How does a binder grip a helical surface where oily side chains lie right beside charged ones? It has to cover the first kind without stranding the second away from water. That was the problem posed by this hemerythrin-like domain-containing protein from Candidatus Moranbacteria, and our binder was a nanobody. Every structure and binding effect here came from computation, not from experiment.

The target: MNREIIIELKDEHRRIITLLNEVDMNGSQEKVKELILALQGIVVQHLHKEDTLIYPELLHSKNESIIMLGNGFLHSMTEYSVIFVDVTRRILESTNQFDSLLKEDYKKIKDKIKDRIFIEEKALFPVYEGLGEKQL

The starting nanobody: EVQLVESGGGVVQPGGSLRLSCVASRIILSYSLMAWYRQTPGNQRDWLATIFGGDNKFYADSVKGRFTVSRDNAKNTVYLQMNSLRPEDTALYYCRDWFRDYWGQGTLVTVSS

Numbering runs sequentially along each chain, without any antibody scheme. At the start, the binder's L33, W98 and F99 gathered around the target's F73, while the binder's R96 formed a salt bridge with target D115. Each round edited the best design so far, which we'll call the template.

## Round 1: Y31N

We began in CDR1, where the binder's Y31 rested against target M68. Y31N was predicted to worsen binding. The model could not place the variant reliably, so there were no new contacts to explain why.

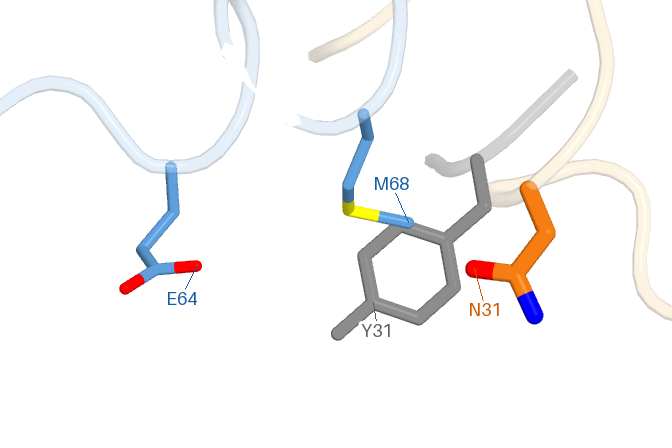
Y31N beside target E64 and M68, with the old side chain gray, the new one orange and target residues blue. In every panel, a dashed line is a polar contact in that particular model; a bond that most other predictions lack is treated as absent in the text.

## Round 2: F52L

In CDR2, F52 lay across target S65, M68 and L69. For this binder, F52L was predicted to hinder binding severely. Again no trustworthy pose emerged. Leucine is oily too, but perhaps covered too little in these surroundings.

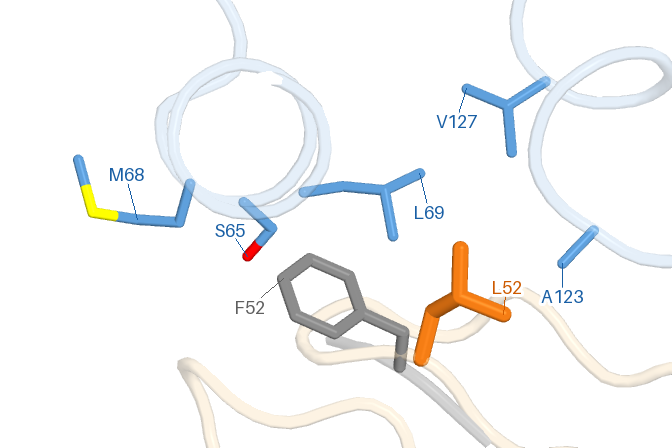
F52L near target S65, M68 and L69.

## Round 3: L33P, F52M, W98F, F99L

L33 touched target F73 and I119, F52 sat as before, and F99 met target G72 and F73. W98 contacted target F73, D115, R116 and I119, and hydrogen-bonded to D115. After these edits, the binder was expected to bind far more loosely. Its placement was uncertain, and no single edit could be blamed.

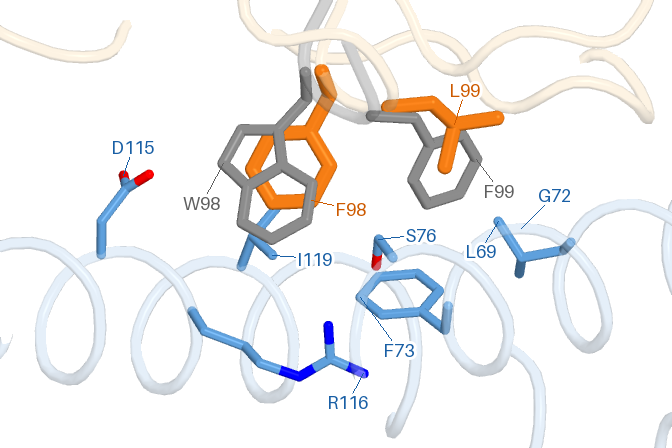
W98F and F99L, overlaid on the earlier design's pose, near target G72, F73, D115 and I119.

## Round 4: F58N

F58, in CDR2, leaned on target K122, A123, P126 and V127. We modeled F58N, and it appeared to enhance binding greatly. The asparagine gave up that packing and hydrogen-bonded to the backbone of target K122. A compact amide may have suited the exposed backbone better than a bulky ring. This variant became the template.

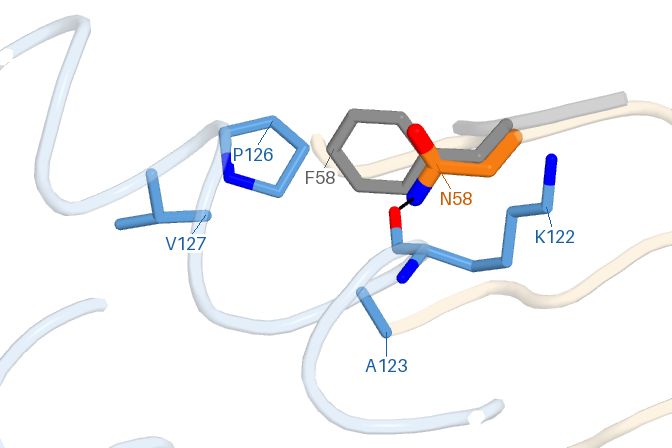
F58N beside target K122, A123, P126 and V127.

## Round 5: S30Y, F52T, G53Y, N56L

F52 still covered its patch, while S30 grazed target M68, G53 grazed target S65, and N56 brushed target L69, A123 and V127. With these edits, the binder ranked far below the template in predicted binding. Both tyrosines reached target M68 and L56 met target S65, I66 and V127, but T52 kept only L69. New contacts evidently did not guarantee a better fit.

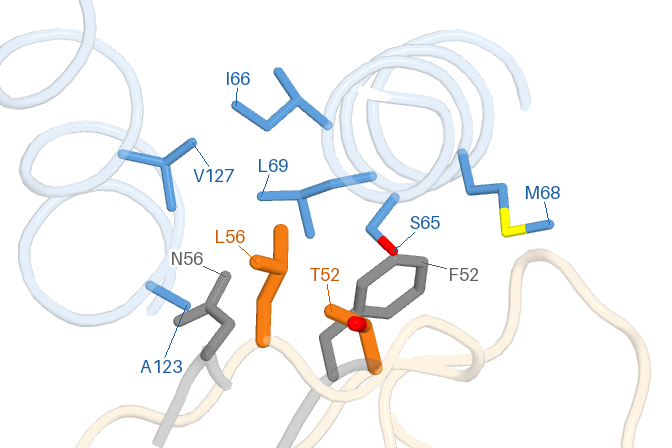
N56L and F52T near target S65, I66, M68 and L69.

## Round 6: F52L

With N58 now in place, we returned to F52 and its contacts with target S65, M68 and L69. Following F52L, predicted binding was sharply reduced. The leucine held L69 but let go of S65 and M68, suggesting that this template relied on the ring's reach.

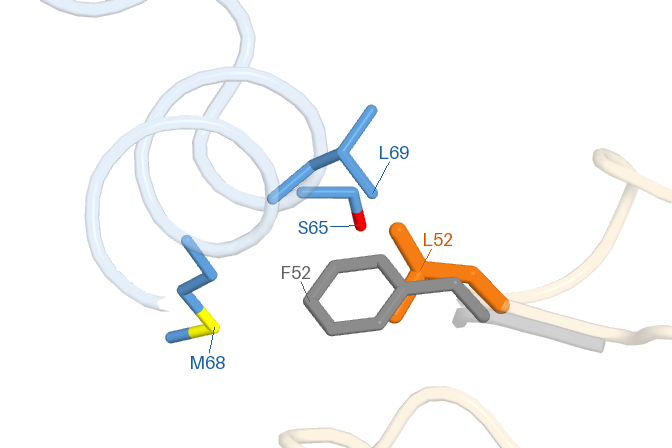
F52L against target S65, M68 and L69.

## Round 7: Y31N

Y31 still rested on target M68. This time, under Y31N, predicted binding held. The asparagine also touched M68, so the ring seemed dispensable once N58 was present. With no clear gain, the template kept Y31.

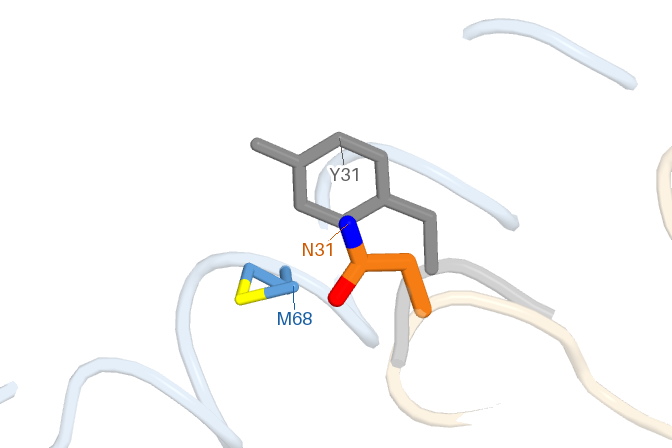
Y31N next to target M68.

## Round 8: N56L

N56, in CDR2, only skimmed target L69, A123 and V127. For this binder, N56L alone was predicted to help binding. The leucine settled against target S65, I66 and L69, plausibly covering oily surface that an amide served poorly. The binder's T50 gained contact with target A123, and N58 exchanged its backbone hydrogen bond for simple contact with K122. L56 joined the template.

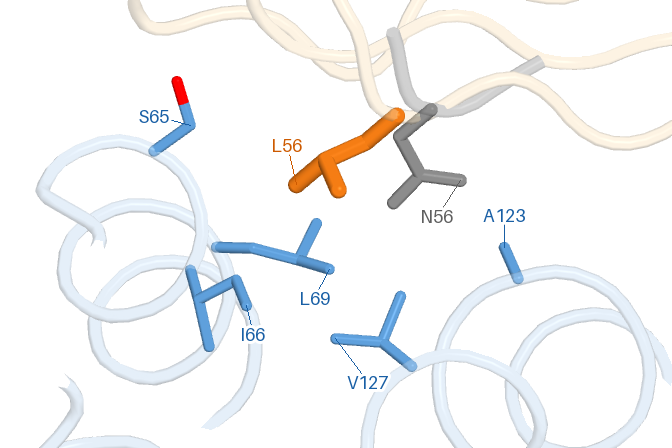
N56L among target S65, I66, L69, A123 and V127.

## Round 9: I28N, L29I, Y31N, F52L

I28 and L29, in CDR1, had no lasting target contact. Y31 touched target M68, and F52 touched target S65, M68 and L69. After these edits, the binder was predicted to bind more tightly, and all four entered the template.

Positions 28 and 29 stayed off the target, N31 kept M68, and L52 held both M68 and L69. The binder's D55 gained a hydrogen bond to target S65, while W98 lost its packing against D115 but kept the hydrogen bond. Why was F52L tolerable now? Perhaps L56 already covered S65, though the edits came together and none could claim the gain.

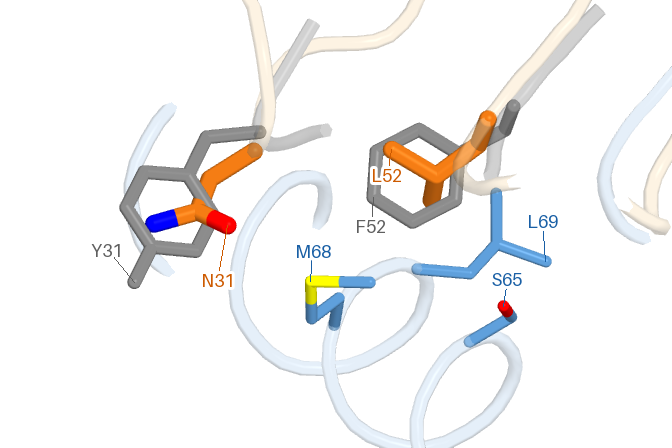
F52L and Y31N near target S65, M68 and L69.

## Round 10: N31L, G54A, N58F, F99N

N31 touched target M68, and F99 lay against target G72 and F73. G54 grazed target S65, while N58 brushed target K122, A123 and P126. Modeled together, these edits appeared to impair binding severely. No dependable pose resulted. Undoing F58N and putting a polar group by F73 were both suspects, neither isolated here.

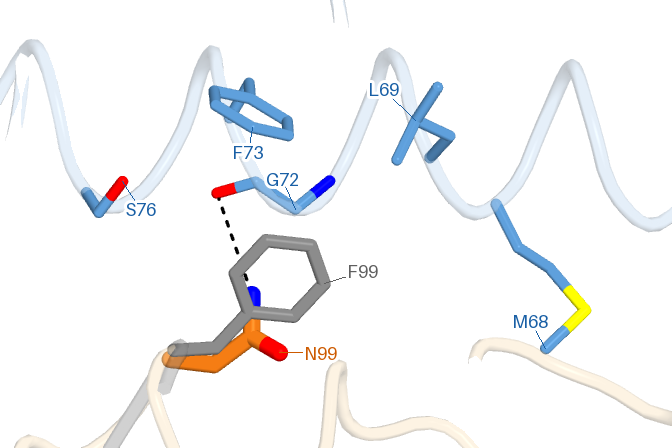
F99N near target L69, G72 and F73.

## Round 11: W98L

W98, in CDR3, spanned target F73, R116 and I119 and hydrogen-bonded to target D115. With W98L, the binder ranked far below the template in computed binding. The leucine retained only I119, and new contacts from the binder's L33 and F99 to target L69 did not compensate. Leucine probably lacked both the breadth of the indole and its hydrogen-bond donor.

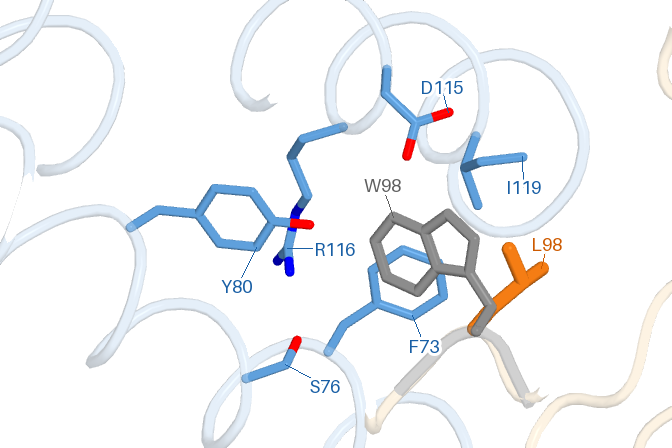
W98L near target F73, D115, R116 and I119.

## Round 12: N31R

N31 sat against target M68. Following N31R, predicted binding was essentially unaltered. The arginine kept M68 and added a salt bridge to target E64. Charge pairs exposed to water often earn little, which may have been the case here. The template kept N31.

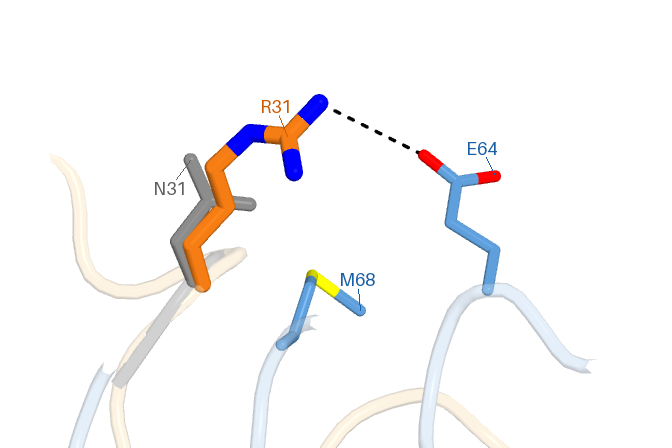
N31R beside target E64 and M68.

## Round 13: G53I

G53, in CDR2, made only glancing contact with target S65 and M68. Under G53I, predicted binding worsened markedly. The model found no convincing placement. A branched side chain may have crowded the helix, or the loop may have needed glycine's backbone freedom.

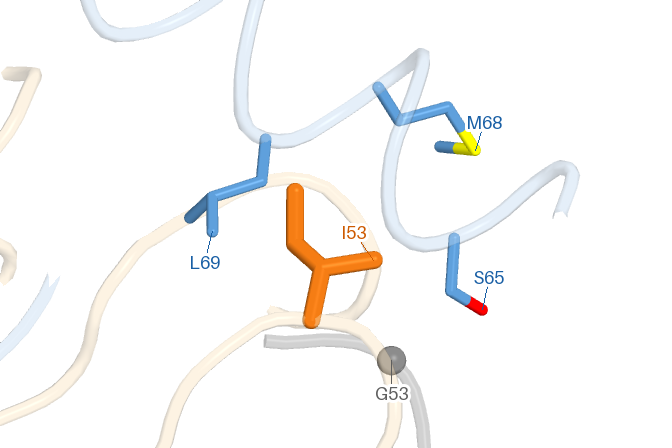
G53I near target S65, M68 and L69.

## Round 14: N31D, L52F, L56D, N58F

N31 touched target M68, L52 touched target M68 and L69, and L56 covered target S65, I66 and L69. N58 lightly met target K122, A123 and P126. For this binder, the set was predicted to hinder binding severely.

F52 reached target M68, L69 and V127, F58 regained its original contacts, and the binder's D101 paired with target K112. But D31 and D56 scarcely met the target, and the binder's D55 lost hydrogen bonds to target N63 and S65. A charge beside oily I66 and L69 was one plausible cost, and the returning F58 another.

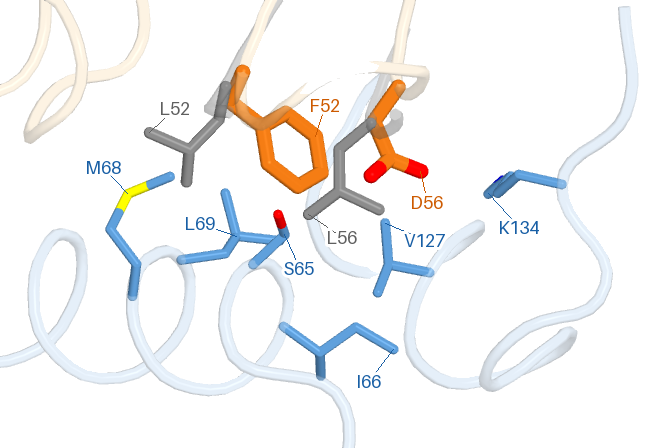
L52F and L56D near target S65, I66, M68, L69 and V127.

## Round 15: N58V

N58 had just that light contact with target K122, A123 and P126. After N58V, the binder was expected to bind far more loosely. Valine merely grazed K122, and the binder's D55 lost its hydrogen bond to target N63. Since valine and phenylalanine both fared worse than asparagine, polarity seemed to matter beyond size, though such faint contacts hardly explained so large a drop.

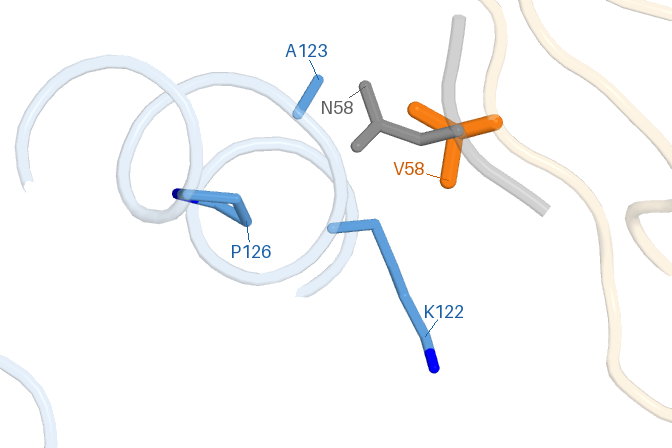
N58V beside target K122, A123 and P126.

## Round 16: W98Y

W98 still lay against target F73, R116 and I119, hydrogen-bonded to target D115. We modeled W98Y, and it appeared to impair binding greatly. Tyrosine kept F73 and I119 but lost R116, and its hydrogen bond went to target Y80 instead. As with leucine, the link to D115 vanished, suggesting that an aromatic ring alone was not enough.

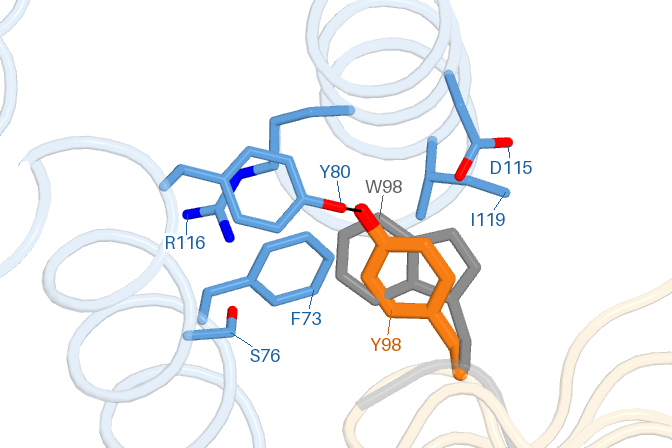
W98Y near target F73, Y80, D115, R116 and I119.

## What the target wants

The best design came from round 9 and carried I28N, L29I, Y31N, F52L, N56L and F58N. It was predicted to bind far better than the start, with a confidently modeled interface.

Its sequence: EVQLVESGGGVVQPGGSLRLSCVASRINISNSLMAWYRQTPGNQRDWLATILGGDLKNYADSVKGRFTVSRDNAKNTVYLQMNSLRPEDTALYYCRDWFRDYWGQGTLVTVSS

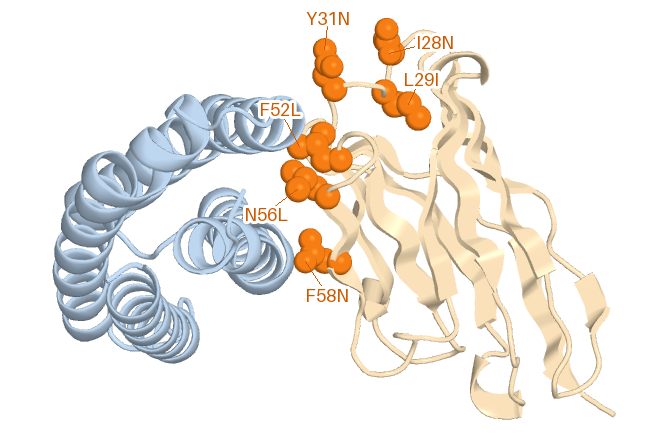
The final complex, target pale blue and binder pale orange, with side chains that differ from the start as orange spheres.

The predictions favored tryptophan at binder position 98, covering target F73 and I119 while hydrogen-bonding to D115. Around it, the binder's L33 and F99 met F73, R96 paired with D115, and framework W47 lay against target F118 and K122, though none of these was tested alone.

In CDR2, they favored oily side chains at 52 and 56 over target I66, M68 and L69, with leucine at 52 succeeding only in a combination that included L56. They also favored glycine at 53 and a small polar asparagine at 58, while D55 hydrogen-bonded to target N63 and S65. Position 31 became tolerant once N58 was present.

They argued against replacing W98, adding bulk at 53, or making 58 hydrophobic and, less certainly, against a charge at 56. They also warned against judging an edit by its added contacts, or on just one template.